# Mutating an antibody against a heavy-metal-associated domain

The target is a heavy-metal-associated domain-containing protein from Betaproteobacteria.

Target sequence: MEHRINIQGMSCGGCTAAVERTIVAVQGVEKVAVSLADQAAQVVFDPAVTTLATIEAAIEAAGYDVVR

Starting antibody Fv, numbered sequentially along each chain: VH: EVQLVESGPALVKPTQTLTLTCSFSGFSLDTSEDDVSWIRQPPGKALEWLALIGYDDDDDYITYSSSLKTRLTISKDTSKSQVVLTMTNMDPVDTATYYCARTPLGKLYNYGPLDLWGRGTLVTVSS VL: QPVLTQPPSASGTPGQRVTISCSGSSSNIGIFYVSWYQQVPGTAPKLLIYGNNKRPSGVPDRFSGSKSATSASLAISGLQSEDEADYYCAAPDLSLGGNPVFGGGTKLTVL

Predicted complex (target, then binder):
């Protein structure tokens, strides 16, 4: 399953790395690409293993705001 | 061969600042996208993660244990292949073996573990 | 109280199968990958299992990992005297901002 997550508060390259490290640690995430320019993460995940809400909660726990 | 080696004082007095150096070879924090963490282990007790520093384009990524954040500073000197940890206001409860370890963050989807550890350095905090 | 709970000790005889549990929550093991570390007394920890159930190069296939809901398990089949060590689980935790946490450790004795 592929989904784009809009993320507010990514102001630098370190922020994209923090978001990427957080998302890739979630079980069931297969691919992640974080774009500072787009203020977004593109994620591919197995919906039998995890949910979009779980991935978004991890991003928010790391200190970033998910825009829905 | 990839290696990490910790160095620093074996003995520190209470209230002093501890400075530890992790010297590494066989990878680069500028180009390898590997992270370095510090972990400690009091004698006979469990492992405790302290801090992480990693590379991201032009900026460092840094995170600290929330309970120790005010006492910790981590930095790197890529020209010397070193990571430095500073911990202020040392107390006897901080007596522990201190390890540095690598996390390969690269392009592996299910990584994050510490795949390579230094031998550790014992720091005793005693009056 | 550790965030990840392991039994403080475990034991077995050579040739037996031993399991070591790691009990967590929906804020750590329930959503994040688990790793396991072996620490032989007097040495640094060594990565044993990552990604819940994967072995790095050089780790014998008699070590295996599994995960169910909010708990993880390390299994050692064909137990050998050299397996006597401390074993730690680890995972990130949401309540710690996604930072990693270790279990309390399990001392395995080979009888």
């Amino acid at each position: 399953m592929e989904h784009r997550i809009n993320i507010q508060g990514m102001s630098c390259g370190g922020c994209t790395a923090a978001v990427e490290r957080t998302i890739v640690a979630v079980q069931g995430v297969e691919k992640v690409a974080v774009s500072l320019a787009d203020q977004a993460a593109q994620v591919v995940f197995d919906p039998a293993v995890t949910t979009l809400a779980t991935i978004e909660a991890a991003i928010e726990a790391a200190g970033y705001d998910v825009v829905r | 061969e990839v290696q990490l080696v910790e160095s620093g004082p074996a003995l520190v007095k209470p209230t002093q600042t501890l400075t530890l150096t992790c010297s590494f070879s066989g990878f680069s924090l500028d180009t390898s996208e590997d992270d370095v963490s510090w972990i400690r282990q009091p004698p006979g007790k469990a492992l405790e993660w302290l801090a992480l520093i990693g590379y991201d384009d032009d900026d460092d990524y840094i995170t600290y244990s929330s309970s120790l954040k005010t006492r910790l500073t981590i930095s790197k000197d890529t020209s010397k292949s070193q990571v430095v940890l500073t911990m202020t206001n040392m107390d006897p409860v901080d007596t522990a073996t201190y390890y540095c370890a690598r996390t390969p963050l690269g392009k592996l989807y299910n990584y994050g573990p510490l795949d390579l550890w230094g031998r550790g350095t014992l720091v005793t905090v005693s009056s | 109280q550790p965030v990840l709970t392991q039994p403080p000790s475990a034991s077995g005889t050579p040739g037996q199968r031993v399991t070591i549990s790691c009990s967590g929550s929906s804020s750590n093991i329930g959503i994040f990958y688990v790793s396991w570390y072996q620490q032989v007394p007097g040495t640094a920890p060594k990565l044993l299992i990552y990604g819940n159930n994967k072995r790095p190069s050089g780790v014998p296939d008699r070590f295996s990992g599994s995960k169910s809901a909010t708990s993880a398990s390390l299994a050692i089949s064909g137990l050998q005297s050299e397996d006597e060590a401390d074993y730690y689980c680890a995972a990130p935790d949401l309540s710690l901002g996604g930072n990693p946490v270790f279990g309390g450790g399990t001392k395995l004795t080979v009888l």

Every structure and binding effect here is a prediction from modelled interfaces, not a measurement.

## 1. VH D59→I and VL Y33→V

Taken together, these mutations are predicted to disfavor binding. VH D59 only grazes target C12, but VL Y33, in CDR-L1, lies across target A25, V26 and Q27 and hydrogen-bonds to the backbone of A25 and G28. The candidate has no reliable pose. Losing the tyrosine is the likelier cause, though the pair leaves that open.

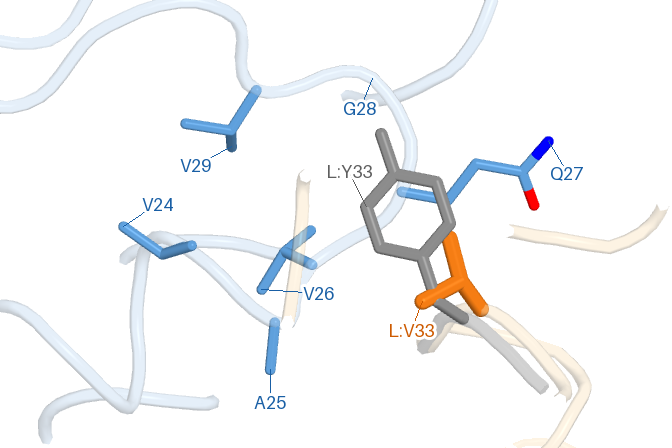
VL Y33→V beside target V24 to V29, with the old side chain gray, the new one orange and the target blue. Here and below, any dashes link polar atoms that lie close in one sampled model; a bond that most other predictions lack is treated as absent in the text.

## 2. VH D35→E and VH D60→R

This pair is a predicted gain for binding. In CDR-H1, the longer glutamate keeps the salt bridge to target R21. In CDR-H2, the arginine reaches target C12 where aspartate made no steady contact, and neighboring VH Y61 adds a hydrogen bond to R21. Either mutation could be responsible, and both enter the incumbent.

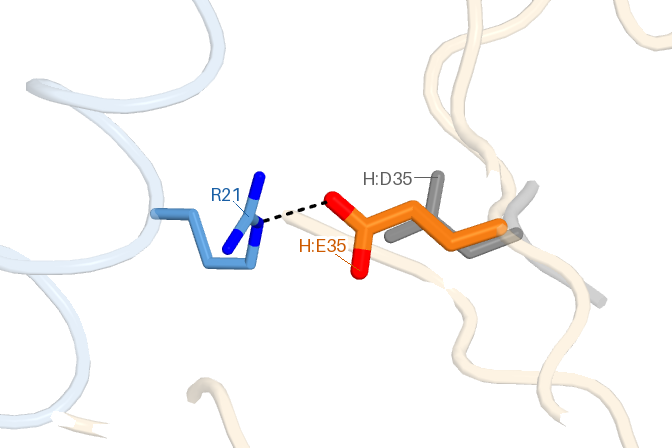
VH D35→E beside target R21.

## 3. VL Y33→D

The computed verdict on VL Y33→D is sharply reduced binding. With this mutation alone, the model cannot place the antibody with confidence. A short, charged aspartate is probably a poor substitute for a ring that covers target A25 and V26.

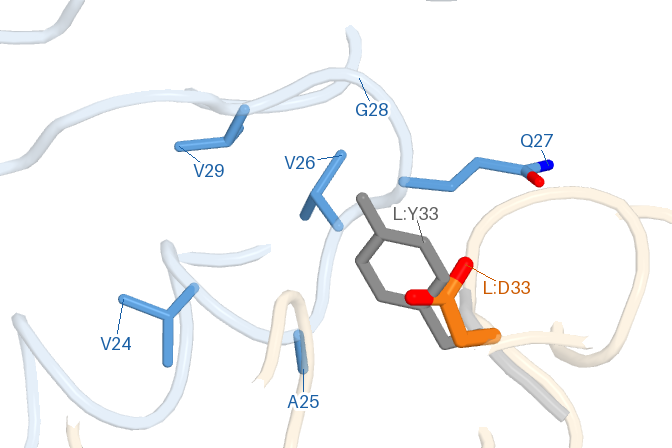
VL Y33→D, laid onto the earlier design's pose, beside target V24 to V29.

## 4. VH Y111→F and VL Y33→F

Bottom line on this pair: much poorer predicted binding, with no dependable pose. Each mutation removes a hydroxyl. VH Y111, in CDR-H3, has no steady target contact, whereas VL Y33 bonds to the backbone of target G28. The ring alone may be insufficient there, but the VH mutation could also contribute.

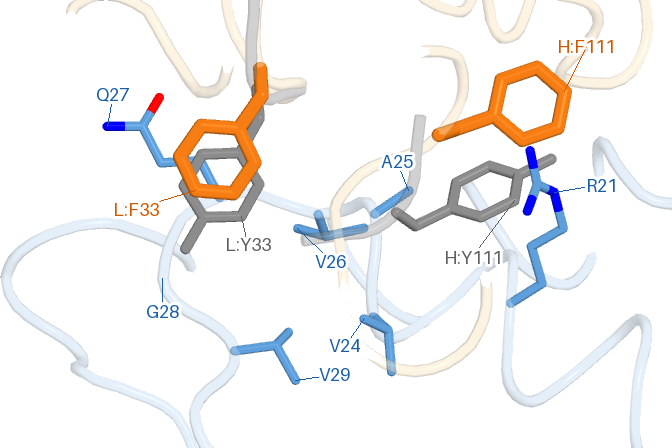
VL Y33→F and VH Y111→F with target R21 and V24 to V29.

## 5. VL L94→A

As a result of VL L94→A, predicted affinity decreases. This CDR-L3 leucine rests on target A58 and A61. Alanine keeps A58 and bonds backbone to backbone with A62, but loses A61. Hydrogen bonds appear elsewhere, while VH D56 leaves target G14 and VH Y61 leaves A18. The new bonds apparently fail to repay the lost contacts.

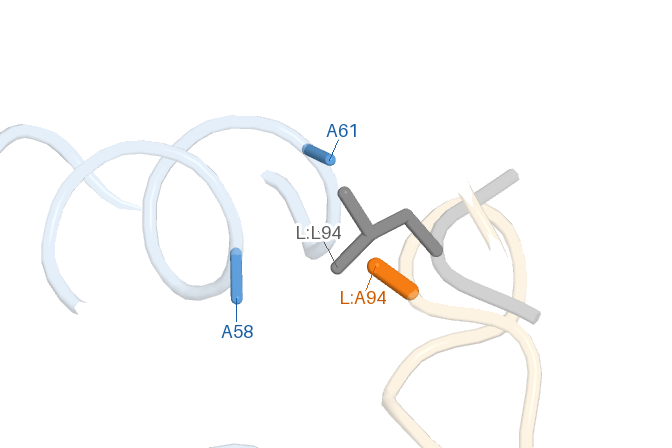
VL L94→A beside target A58 and A61, with the old binder laid onto the new pose.

## 6. VH Y111→D

Taken on its own, VH Y111→D appears binding-neutral in the model. Neither residue holds a steady target contact, although VH D56 loses its packing against target G14. This tolerance points further toward VL Y33→F as the trouble in candidate 4. The incumbent stays.

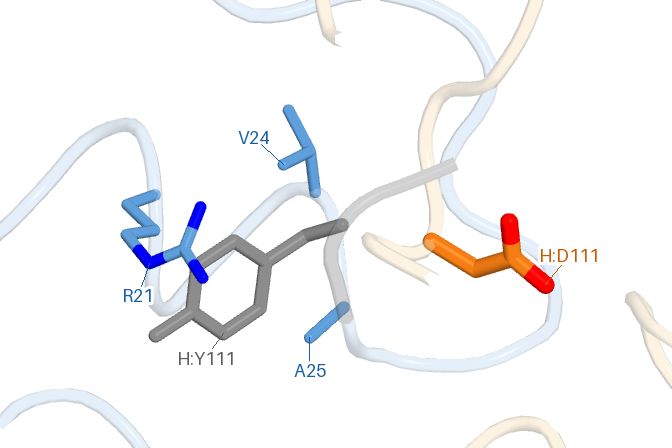
VH Y111→D with target R21, V24 and A25.

## 7. VH D56→E and VL F32→L

These mutations are a large predicted loss for binding. VH D56, in CDR-H2, hydrogen-bonds to the backbone of target G14, while VL F32, in CDR-L1, spans target A25, V26 and A58. No convincing pose survives. Leucine may cover that nonpolar patch less well than a ring, but the two effects cannot be separated.

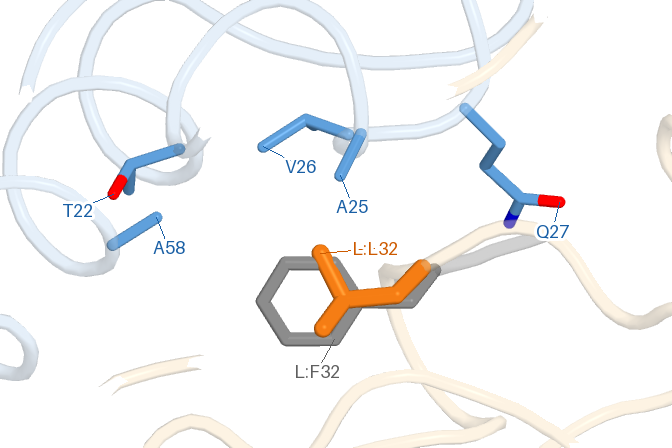
VL F32→L among target T22, A25, V26, Q27 and A58.

## 8. VL L94→E and VL G97→F

The verdict on this CDR-L3 pair is greatly reduced predicted binding, and the pose becomes uncertain. Glutamate puts a charge where leucine met target A58 and A61, and phenylalanine adds bulk where glycine brushed A61 and A62. Either could upset the fit against these small nonpolar residues.

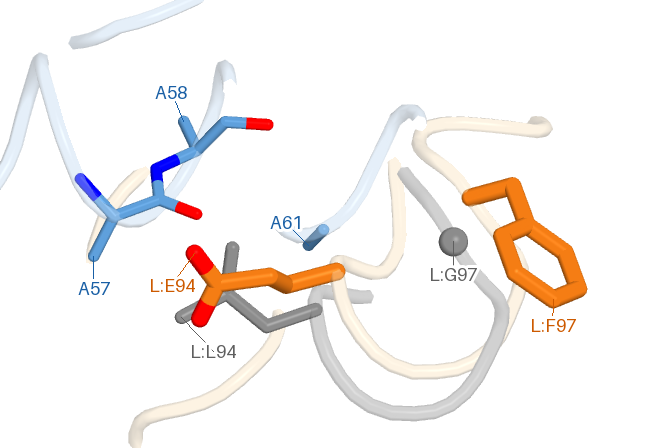
VL L94→E and VL G97→F beside target A57, A58 and A61.

## 9. VL G97→L

Bottom line on VL G97→L: poorer predicted binding. Like glycine, leucine only skims target A61 and A62, so its added bulk buys no real packing. Meanwhile, VH Y61 loses a hydrogen bond to target R21.

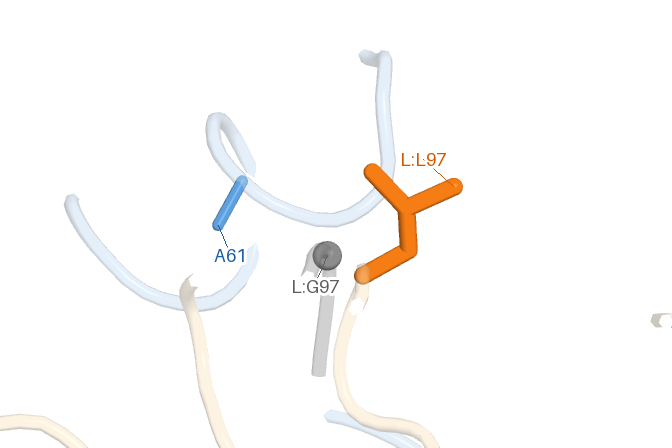
VL G97→L beside target A61.

## 10. VL G97→K

With VL G97→K, predicted affinity holds. Lysine also skims target A61 and A62. VH Y111 gains a hydrogen bond to target R21 as VH D56 lets go of G14. This position may be exposed enough to suit lysine better than leucine, though the contacts do not settle it. The incumbent keeps glycine.

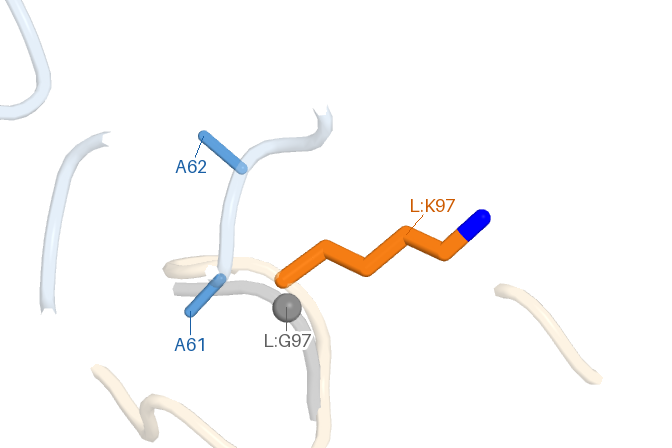
VL G97→K beside target A61 and A62.

## 11. VL G98→V

Taken on its own, VL G98→V is predicted to favor binding strongly. This CDR-L3 glycine has no steady target contact, but valine nestles against target T22, A58 and A61. Its compact, branched side chain probably fills unused space between two helices. The candidate becomes the incumbent.

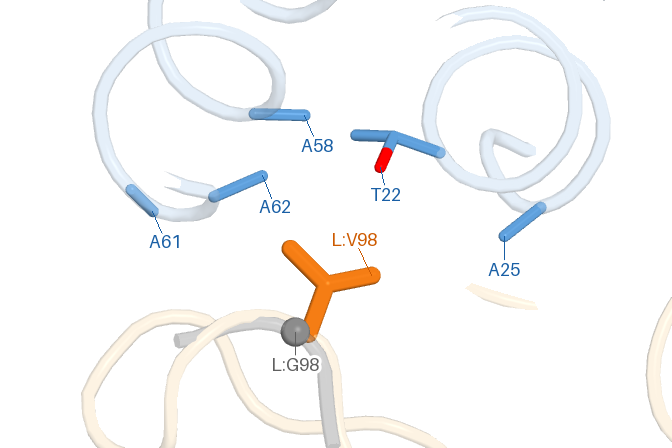
VL G98→V among target T22, A25, A58, A61 and A62.

## 12. VH D56→Y and VL P92→L

This pair is a computed gain for binding. Tyrosine gives up the aspartate's hydrogen bond to target G14 and leans on A17, where small helix residues leave room for a ring. In CDR-L3, leucine just reaches target A25, which proline did not, while VL V98 loses A58. Added nonpolar contact may explain the gain, though neither mutation is isolated. Both carry forward.

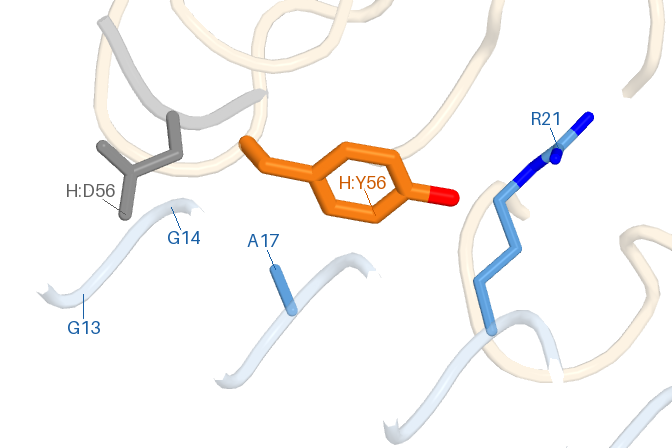
VH D56→Y with target G13, G14, A17 and R21.

## 13. VH N110→R

The verdict on VH N110→R is improved predicted binding. This CDR-H3 asparagine hardly reaches target A25. Arginine lies along target V24 and hydrogen-bonds to the backbone of V29 and E30, plausibly using both its long stem and its polar tip. VH Y109 also gains contact with V24, and VL Y33 with A25. The mutation joins the incumbent.

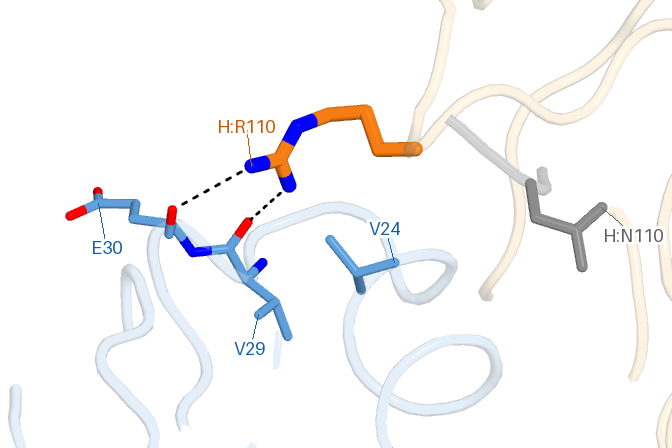
VH N110→R beside target V24, V29 and E30, with the old binder laid onto the new pose.

## 14. VH L52→Y

Bottom line on VH L52→Y: predicted binding is essentially unaffected. The CDR-H2 leucine grazes target R21, while tyrosine presses against it and forms a hydrogen bond. With VH E35 and Y61 already engaging R21, another partner may add little. Leucine stays.

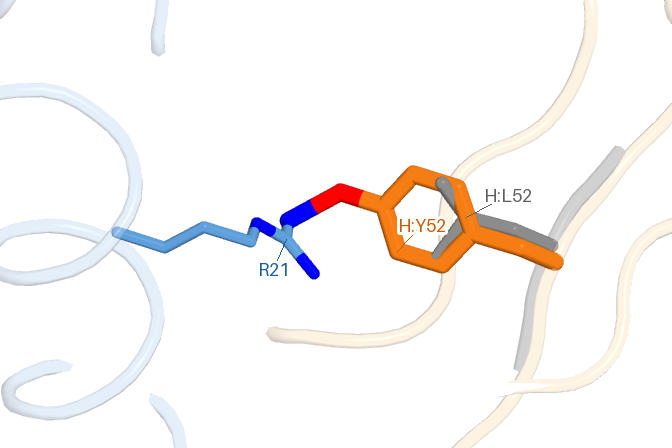
VH L52→Y beside target R21.

## 15. VH Y109→W

After VH Y109→W, computed affinity holds. The CDR-H3 tyrosine hydrogen-bonds to target E20 and touches V24, whereas tryptophan makes no steady contact. Those interactions seem dispensable, and the incumbent is unchanged.

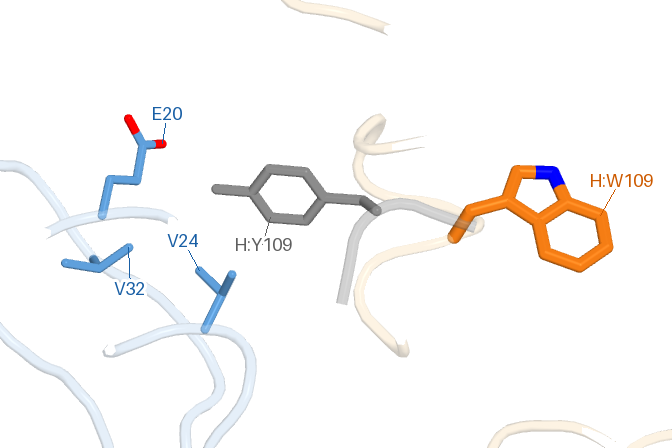
VH Y109→W with target E20, V24 and V32.

## 16. VH Y61→M and VL I31→F

Together, these mutations are predicted to disfavor binding strongly. Methionine still touches target A17 and R21 but loses A18 and the hydrogen bonds to R21. In CDR-L1, phenylalanine keeps target Q27 and T54 while trading V26 for A57 and A58. The pose shifts: VH Y109 bonds to R21, VH Y56 slides from G13 and G14 to E20, and VH R60 leaves C15. Either a lost anchor or the bulkier ring could drive this.

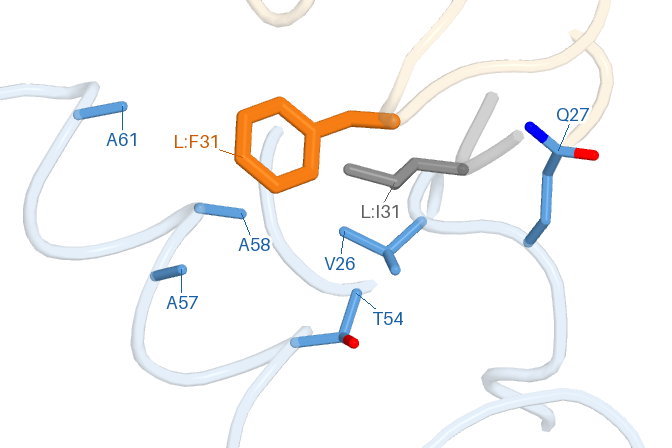
VL I31→F among target V26, Q27, T54, A57, A58 and A61.

## 17. VH L52→G and VL L92→E

This pair is a predicted loss for binding. Glycine drops the light touch on target R21, and glutamate only brushes R21 and A25, forming no salt bridge. VH R60 loses target C15, despite new contacts elsewhere with R21 and Q27. The leucines may support their loops, but the contacts do not show which mutation matters.

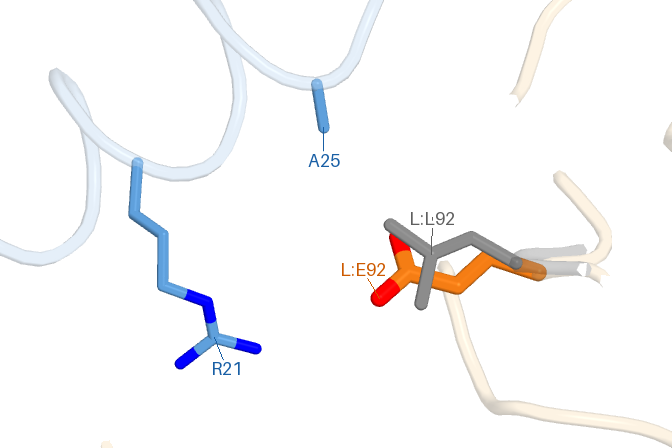
VL L92→E beside target R21 and A25.

## 18. VH Y109→H

The computed verdict on VH Y109→H is unchanged binding. Histidine swaps target E20 and V24 for contact with R21, while the backbones of VL I29 and I31 gain hydrogen bonds to target Q27. As with tryptophan, the position seems tolerant, and tyrosine stays.

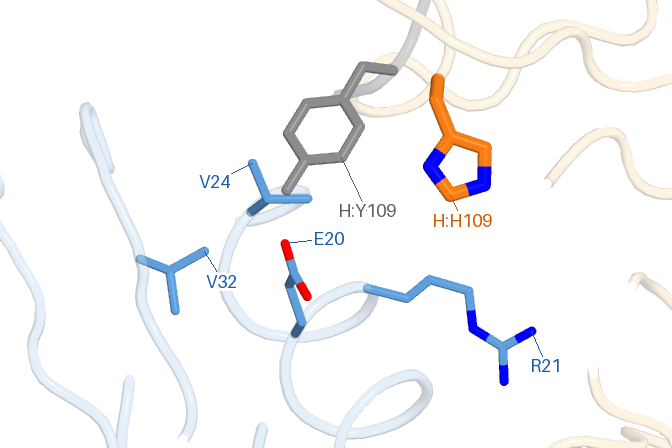
VH Y109→H with target E20, R21, V24 and V32.

## The final design

Candidate 13 is the best overall, with a confidently modelled interface and far better predicted binding than the start. It carries VH D35→E, D56→Y, D60→R and N110→R, plus VL P92→L and G98→V.

Final sequence: VH: EVQLVESGPALVKPTQTLTLTCSFSGFSLDTSEDEVSWIRQPPGKALEWLALIGYYDDDRYITYSSSLKTRLTISKDTSKSQVVLTMTNMDPVDTATYYCARTPLGKLYRYGPLDLWGRGTLVTVSS VL: QPVLTQPPSASGTPGQRVTISCSGSSSNIGIFYVSWYQQVPGTAPKLLIYGNNKRPSGVPDRFSGSKSATSASLAISGLQSEDEADYYCAALDLSLGVNPVFGGGTKLTVL

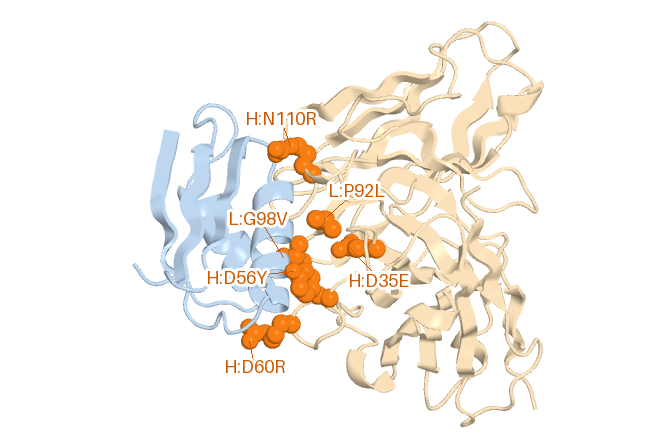
The final complex, with the target pale blue, the binder pale orange and side chains that differ from the start as orange spheres.

## What this target wants

The predictions favor nonpolar cover for the target's alanine-rich helices. That means leucine at VL 94 against target A58 and a compact hydrophobe at VL 98 against A61 and A62, where valine gives the largest predicted gain. Around target A25 to Q27, they favor keeping VL I31, F32 and especially Y33, with VL N52 and K67 bonding to Q27.

On VH, they favor an acid at 35 and tyrosine at 61 to hold target R21, and a long arginine at 110 to reach the backbone of V29 and E30. The final design also sets VH Y56 over target G13, G14 and A17, and VH R60 against C12, C15 and Y64, though each arrived in a pair. VH 109 and 111 tolerate the single mutations tried.

The predictions argue against replacing VL Y33, shrinking VL L94 or putting a bulky hydrophobe at VL 97. Extra hydrogen bonds to target R21 bring no clear predicted gain by themselves.